# Tuning a minibinder against a SmpA/OmlA lipoprotein

The starting design is a 64-residue helical minibinder, and its target is a SmpA/OmlA domain-containing lipoprotein from Gammaproteobacteria. Every structure and outcome here comes from computation, and none has been checked by experiment.

Target sequence: MPPIKHLALPAVLTTLLAACASTQPLEDQSGTNLVDTTQPIYTLVNLHPDQQRKRLYTVNYQQDGLIPRCTQVDLQDYSNKSITFKETKTDTVYTLIRHKSSPDFAKYLQGYFGTECTATNNLTLSSLDKKGIGQGKALTGMTKEGVTLAIGFPPEHTTPSLKNNEWMYWSNRWNKFIVIFNDKGLVERIQD

Starting binder: SAEDNFTEEELAEIAEDGEENKEEFLQDVEEDPGLTAAQYREIFRLMKNKGMSFYRAAQEARRS

Predicted structure:
């Protein structure tokens, strides 16, 4: 029998602590565990990091950097508070930090990373949508799909449904803008 | 500390939408040392009023 120091009463306590670990599995919408897969992982929408610090937040601040959608990445150091990801072609490492307004971190990440990404040029979208996606900007006349690919999702705490015709985004902690869609689902104007 | 660049009233304004915003901003100040207190305050004003990122605001503040 192995020594008591291997599995005795401390093992029960250790099991309870492991069961209380706060990190959810990170799965794409098809159930693939993105941390453990050998499949390539891609960014699904454009990301706008702080390019000096290589830092992003789950509230999707529209900062000065641009990581184009369909960039291949390796996901690293995933926890309930943050994830790092490395762009495979440049070895650039970014940190994405959970903001407390985003309580479901795994759900947030599920919208931004996946195993399949159709290149923008191969999408059935208008030339205006493709232009906005390439620039990483919401432009007047773009569709909701185009805006989502170009600048990502508006934070859920202030835009609880994408069916709304007003999507609120932040440039930073204190400055926001609203993408306003008309009745045809096209960007009518940007209000800041 | 990074807080020493700001008055109590300015710190309250920086934290207006939550202490997390102040914590994040002061971390940015800590990570970009070597600016004057006036430059750090200008960075805050540019971010708040012009929607700049910290990096862009810092570039602008150095030009002034």
């Amino acid at each position: 029998m192995p020594p008591i120091k291997h599995l005795a009463l401390p093992a029960v306590l250790t099991t309870l602590l492991a069961a209380c670990a706060s990190t959810q599995p990170l799965e794409d919408q098809s159930g693939t565990n993105l941390v453990d897969t050998t499949q390539p992982i891609y960014t699904l929408v454009n990301l706008h990091p702080d390019q000096q610090r290589k830092r992003l937040y789950t509230v999707n601040y529209q900062q000065d950097g641009l990581i184009p959608r369909c960039t291949q990445v390796d996901l690293q150091d995933y926890s309930n508070k943050s994830i790092t990801f490395k762009e495979t072609k440049t070895d650039t490492v970014y940190t994405l930090i959970r903001h407390k307004s985003s309580p479901d971190f795994a759900k947030y990440l599920q919208g931004y990373f996946g195993t399949e990404c159709t290149a923008t040029n191969n999408l059935t979208l208008s030339s205006l949508d493709k232009k906005g996606i390439g620039q990483g900007k919401a432009l007047t006349g773009m569709t909701k799909e185009g805006v989502t690919l170009a600048i990502g999702f508006p934070p859920e705490h202030t835009t609880p449904s994408l069916k709304n015709n007003e999507w609120m985004y932040w440039s930073n902690r204190w400055n926001k803008f609203i993408v306003i869609f008309n009745d045809k689902g096209l960007v009518e104007r940007i209000q800041d | 500390s990074a807080e020493d660049n700001f008055t109590e009233e300015e710190l309250a304004e920086i934290a207006e939408d939550g202490e997390e915003n102040k914590e994040e901003f002061l971390q940015d100040v800590e990570e970009d040392p070597g600016l004057t207190a006036a430059q750090y305050r200008e960075i805050f004003r540019l971010m708040k009023n012009k929607g700049m990122s910290f990096y862009r605001a810092a570039q602008e503040a150095r030009r002034s």

The binder's helix 2 lays acidic side chains along a basic stretch of the target, with E24, D28 and E31 forming salt bridges among the target's R53, R55 and R173. The binder's F25, F44, M47 and K48 gather around the target's W174, while F54 on helix 4 rests against the target's R53.

Each step makes one or more swaps in the current lead, which at first is this starting design.

## Step 1: E31→V + F54→D

Does E31→V + F54→D improve the fit to the target?

Prediction: No, binding worsens.

The binder's E31, on helix 2, pairs with the target's R53 and R55, and its F54 also touches R53. The model cannot place the variant reliably. Valine cannot form salt bridges and aspartate lacks a ring to lay against arginine, so either swap could be responsible.

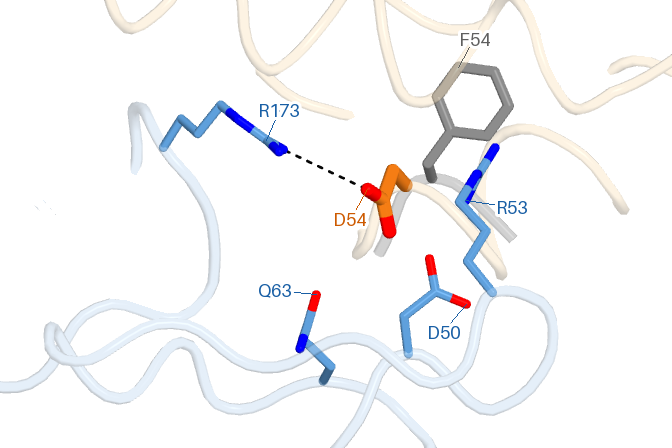
F54→D near the target's D50, R53, Q63 and R173, with the old side chain in gray, the new one in orange and target residues in blue. Each close-up shows one of several predicted models, with close polar atoms joined by dashes; the text counts only contacts that most of the models share.

## Step 2: M47→R

Would you expect M47→R to loosen the binder's hold?

Prediction: Yes, it loosens.

On helix 3, the binder's M47 nestles against the target's N172 and W174, and its backbone hydrogen-bonds to N172. With arginine, no dependable binding mode emerges. A charged side chain probably suits this snug site poorly, especially near the target's positive R173.

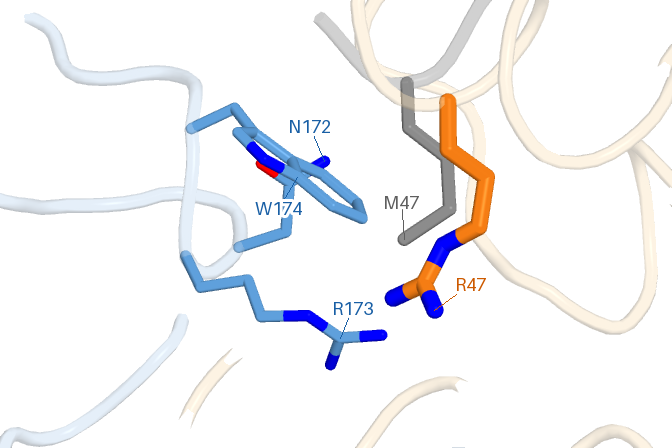
M47→R beside the target's N172, R173 and W174.

## Step 3: D4→A

Should the D4→A variant bind worse than the current lead?

Prediction: No, about the same.

Position 4 lies in a loop near the binder's N-terminus, and neither side chain makes lasting contact with the target. The swap is not kept.

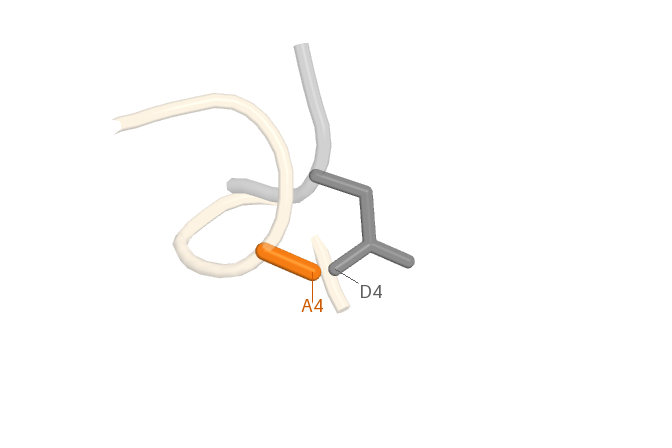
D4→A, with no target residue close enough to draw.

## Step 4: D28→Q + R56→Y

Suppose D28→Q + R56→Y goes in. Does binding drop?

Prediction: Yes, it drops.

The binder's D28, on helix 2, forms salt bridges with the target's R53, R55 and R173, despite lying near the target's negative D50. The binder's R56, on helix 4, only grazes the target's D64. The variant's placement is uncertain. Losing D28's charge is the likelier cause, though the paired swaps leave that unproven.

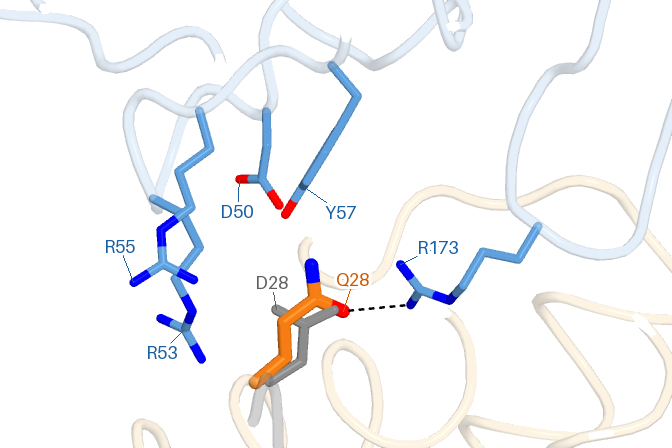
D28→Q among the target's D50, R53, R55, Y57 and R173.

## Step 5: E20→T + N21→L

Does E20→T + N21→L make the surfaces more complementary?

Prediction: No, binding gets weaker.

Both positions are on helix 2. The binder's E20 lies against the target's H99 and K100, and its N21 hydrogen-bonds to the backbone of the target's R173. The swaps remove a negative charge and a hydrogen-bonding amide together, and the model finds no convincing complex, leaving their separate effects unknown.

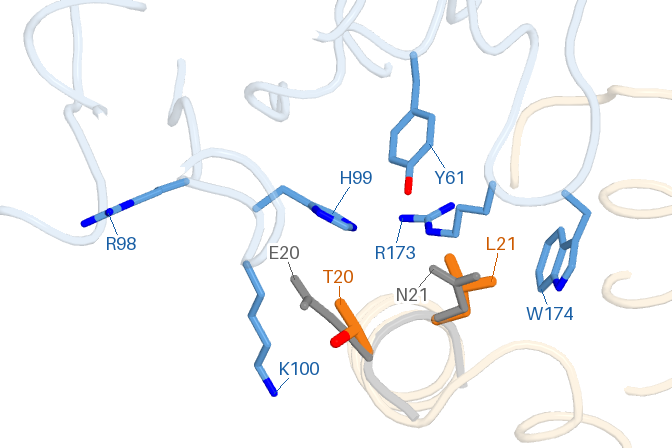
E20→T + N21→L near the target's H99, K100, R173 and W174.

## Step 6: E20→D + F54→Y

Is E20→D + F54→Y likely to weaken the grip?

Prediction: No, the grip is about the same.

The binder's shorter D20 gives up the target's H99 but forms a salt bridge with K100. Its Y54 loses phenylalanine's contact with the target's R53, while the neighboring S53 and Y55 pick up the target's Q63 and Q51, respectively. Gains and losses may cancel, and the lead is unchanged.

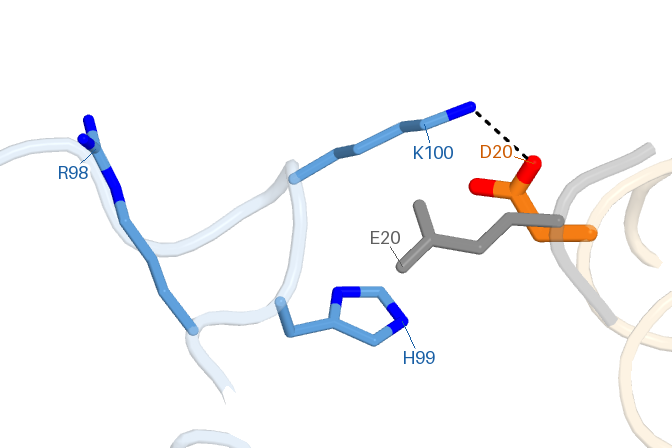
E20→D beside the target's R98, H99 and K100.

## Step 7: N21→L + E24→I

Would the N21→L + E24→I variant fall behind the current lead?

Prediction: No, it binds about as well.

The binder's E24, on helix 2, touches the target's Y57 and pairs with R173, whereas I24 only skims the surface. The binder's L21 now lies against Y57 and hydrogen-bonds to R173 through its own backbone.

The interface rearranges too. The binder's D17 takes over the salt bridge to R173 and reaches the target's Y61 and H99, which may compensate for lost contacts with W174 and K100. Neither swap is kept.

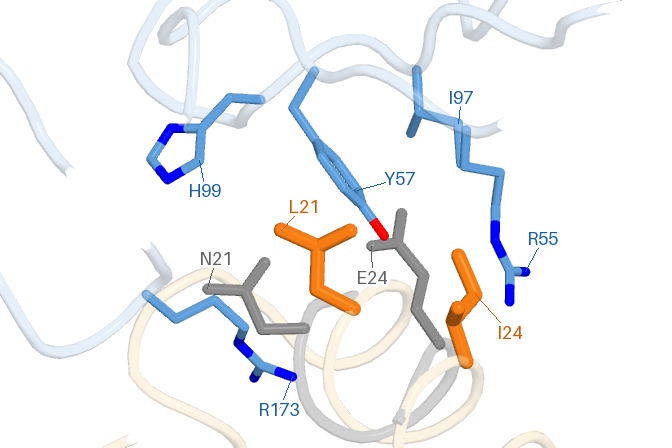
N21→L + E24→I near the target's R55, Y57, I97, H99 and R173, with the old binder laid onto the new pose.

## Step 8: E24→I + D32→E

Assume E24→I + D32→E is introduced. Does affinity fall?

Prediction: Yes, it falls.

The binder again loses E24's charge beside the target's R173. Its D32, in the loop after helix 2, only brushes the target's Q52 and R53 before the swap. This variant has no trustworthy pose. Since I24 is tolerated alongside L21, its effect may depend on what accompanies it.

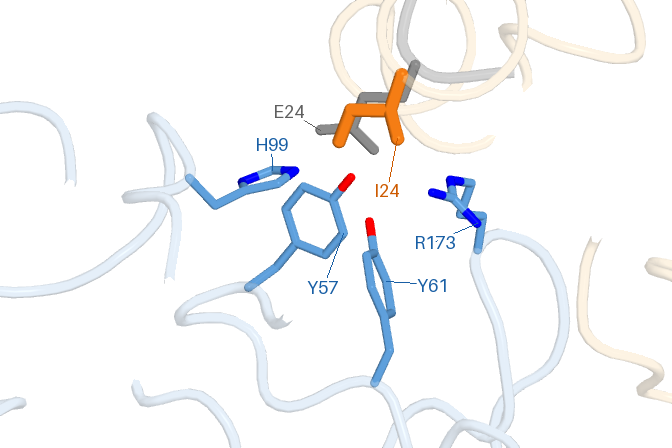
E24→I near the target's Y57, Y61, H99 and R173.

## Step 9: I14→M + E20→D

Does I14→M + E20→D improve the match at the interface?

Prediction: Yes, binding improves.

On helix 1, the binder's I14 holds the target's W174 only through a backbone hydrogen bond. Methionine keeps that bond and adds a flexible side chain against the ring. D20 again pairs with the target's K100. Elsewhere, the binder's D32 gains a hydrogen bond to the target's Q52, and its M47 backbone gains one to N175.

The added packing is a plausible contributor, but M14 is not tested alone. This variant becomes the current lead.

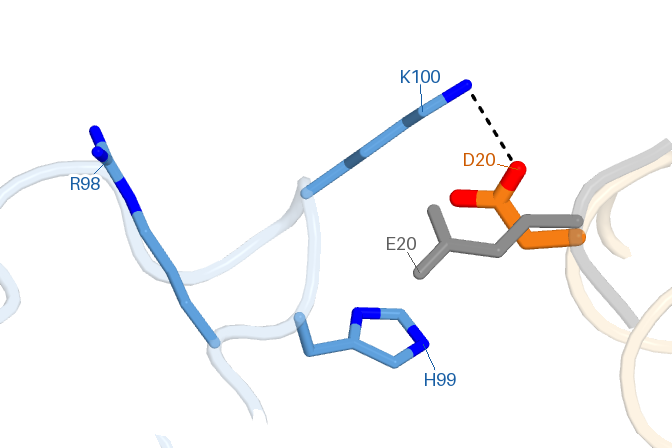
E20→D next to the target's R98, H99 and K100.

## Step 10: N21→T + D32→E

Would you expect N21→T + D32→E to loosen the hold?

Prediction: No, it tightens it greatly.

The binder's T21 stays against the target's R173 but drops asparagine's hydrogen bond to that backbone. Its longer E32 trades a hydrogen bond with the target's Q52 for a salt bridge with R53. The binder's D20 also gains contact with the target's H99 and a hydrogen bond to the K100 backbone, and its E24 reaches the target's Y61.

Helix 2 may be seating better as a whole. E32 also appears in the weaker variant of step 8, so the credit belongs to the pair, and both swaps carry forward.

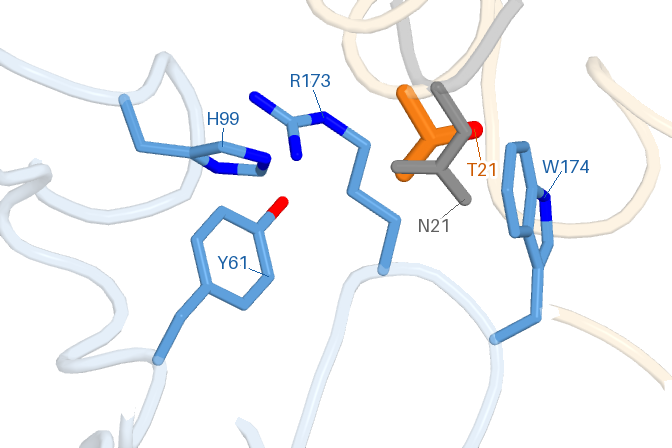
N21→T near the target's Y61, H99, R173 and W174.

## Step 11: D17→E

Should the D17→E variant bind worse than the current lead?

Prediction: No, it should bind better.

From the loop before helix 2, the binder's D17 only just reaches the target's R173, W174 and K176. Glutamate carries the same charge one carbon farther out and forms a salt bridge with K176. That extra reach probably explains the gain, and E17 joins the lead.

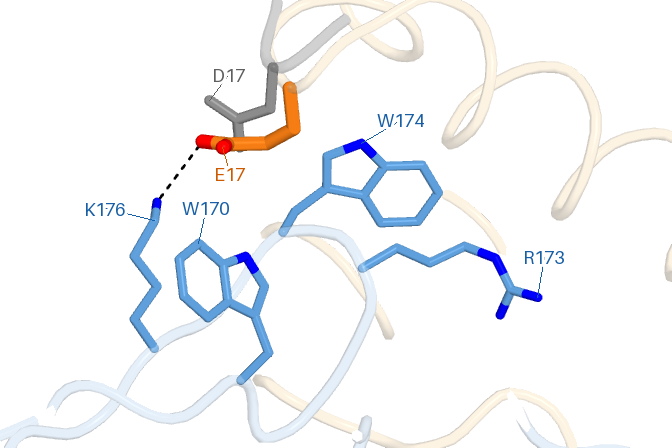
D17→E near the target's W170, R173, W174 and K176.

## Step 12: E42→R + F54→Y

Suppose E42→R + F54→Y is made. Does binding drop?

Prediction: No, it stays roughly level.

The binder's position 42, on helix 3, makes no lasting target contact with either charge. Its Y54 keeps the ring against the target's R53 and adds a hydrogen bond, while its Y55 gains contact with the target's Q51. These additions bring no clear benefit, so the lead stays as it is.

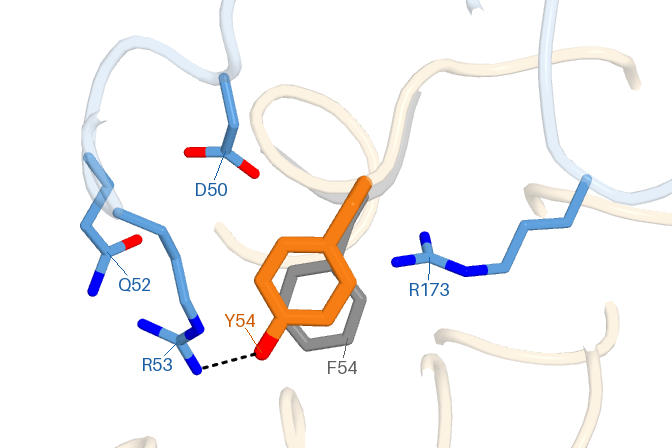
F54→Y beside the target's D50, Q52, R53 and R173.

## Step 13: M52→L + F54→Y

Does M52→L + F54→Y give a better fit?

Prediction: No, binding is far worse.

The binder's M52, in the loop before helix 4, hydrogen-bonds through its backbone to the target's N172, and its F54 leans on the target's R53. The model can no longer settle on a complex. Branched leucine might disturb the loop, but it could in principle make the same bond, so the cause is unclear.

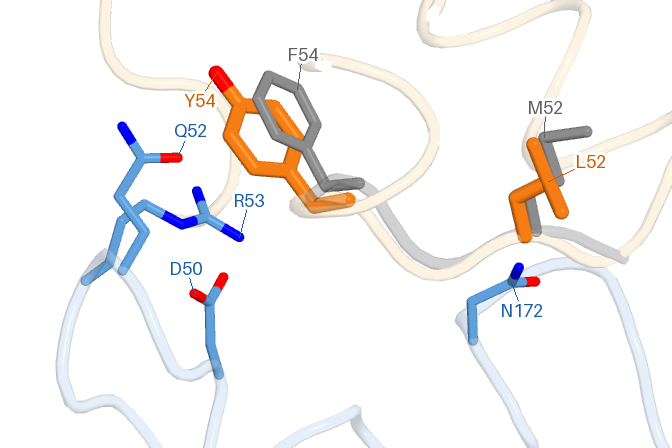
M52→L + F54→Y near the target's D50, Q52, R53 and N172.

## Step 14: S1→Q + F54→Y

Is S1→Q + F54→Y likely to slacken the binder's grip?

Prediction: Yes, severely.

S1, the binder's first residue, has no regular contact with the target, yet the variant cannot be placed reliably. Suspicion falls on the added hydroxyl at position 54, beside the target's R53, although tyrosine is tolerated there in steps 6 and 12.

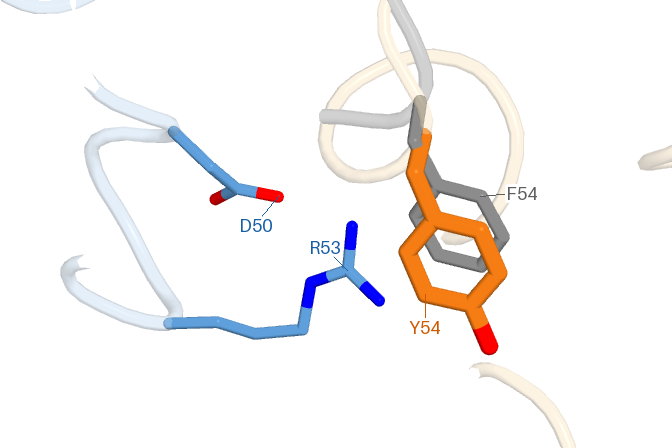
F54→Y next to the target's D50 and R53.

## Step 15: F54→Y + R63→A

Would the F54→Y + R63→A variant trail the current lead?

Prediction: Yes, it binds far worse.

The binder's R63, on helix 4, also stays clear of the target, and again the pose is uncertain. Y54 is common to these sharp declines, which suggests it makes the fit at the target's R53 fragile. The contacts do not explain why some combinations escape.

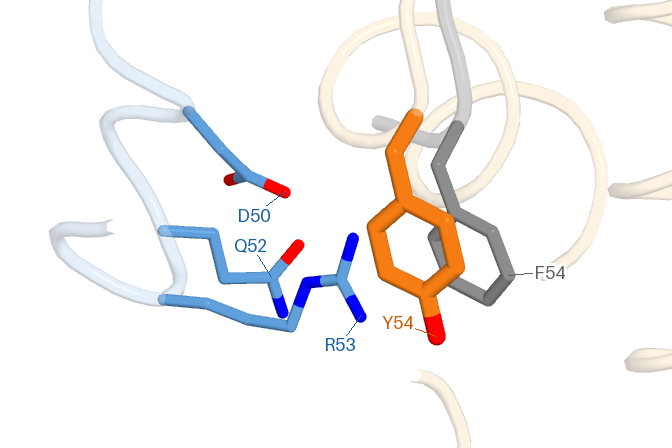
F54→Y near the target's D50, Q52 and R53.

## Step 16: E42→R

Assume E42→R is made alone. Does affinity fall?

Prediction: No, it holds about level.

The binder's position 42 remains out of the interface, and its D20 loses contact with the target's H99 at no evident cost. Comparison with step 12 suggests that Y54 adds little even when tolerated. The swap is not kept.

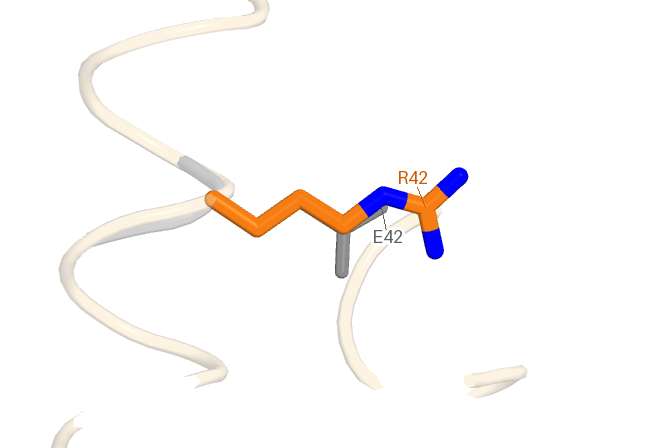
E42→R, with no target residue near enough to show.

## Step 17: E17→S

Does E17→S improve complementarity with the target?

Prediction: No, binding worsens.

The binder's short, neutral S17 loses the salt bridge to the target's K176 and only grazes R173 and W174. Together with step 11, this suggests that the position benefits from an acid long enough to reach the lysine. E17 stays.

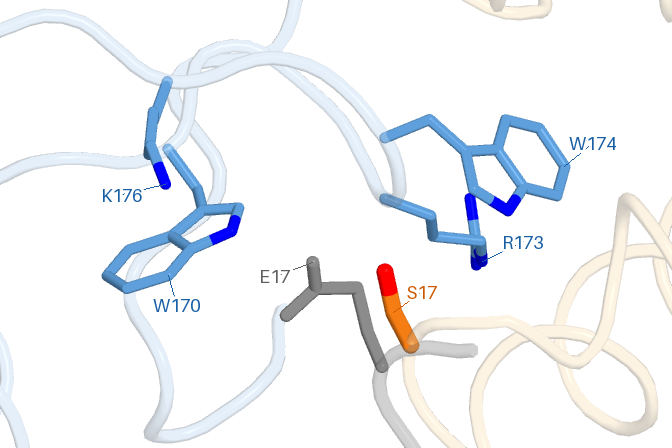
E17→S near the target's W170, R173, W174 and K176.

## The best design

The best design comes from step 11 and carries I14→M + D17→E + E20→D + N21→T + D32→E. It is predicted to bind far better than the start, with a confidently modelled interface.

Final binder: SAEDNFTEEELAEMAEEGEDTKEEFLQDVEEEPGLTAAQYREIFRLMKNKGMSFYRAAQEARRS

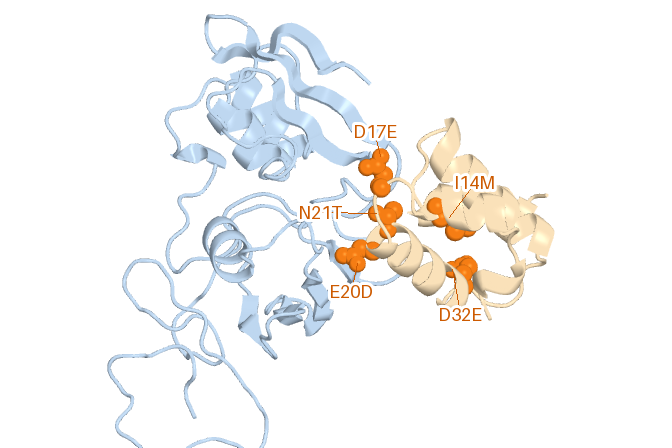
The final complex, with the target in pale blue, the binder in pale orange and side chains that differ from the start as orange spheres.

## What this target wants

The predictions favor acidic side chains facing the target's basic residues. The binder's E24, D28, E31 and E32 serve the arginine patch of R53, R55 and R173, while its D20 sits by the target's H99 and K100. Length matters as well as charge: the clearest single-swap evidence favors glutamate over aspartate or serine at binder position 17, opposite the target's K176.

They also favor largely nonpolar packing around the target's W174, supplied by the binder's M14, F25, F44, M47 and the hydrocarbon stem of K48. The small T21 fits against the target's R173 and W174, and the backbones of binder residues 47, 48 and 52 provide hydrogen bonds to the target's N172 and N175.

On these predictions, avoid arginine at binder position 47 and keep phenylalanine at 54, where tyrosine offers no clear gain and often accompanies a large loss. Be wary of neutralizing the acids on helix 2, though that evidence comes from paired swaps and has an exception at position 24. The swaps tried at positions 4 and 42, away from the interface, make little predicted difference.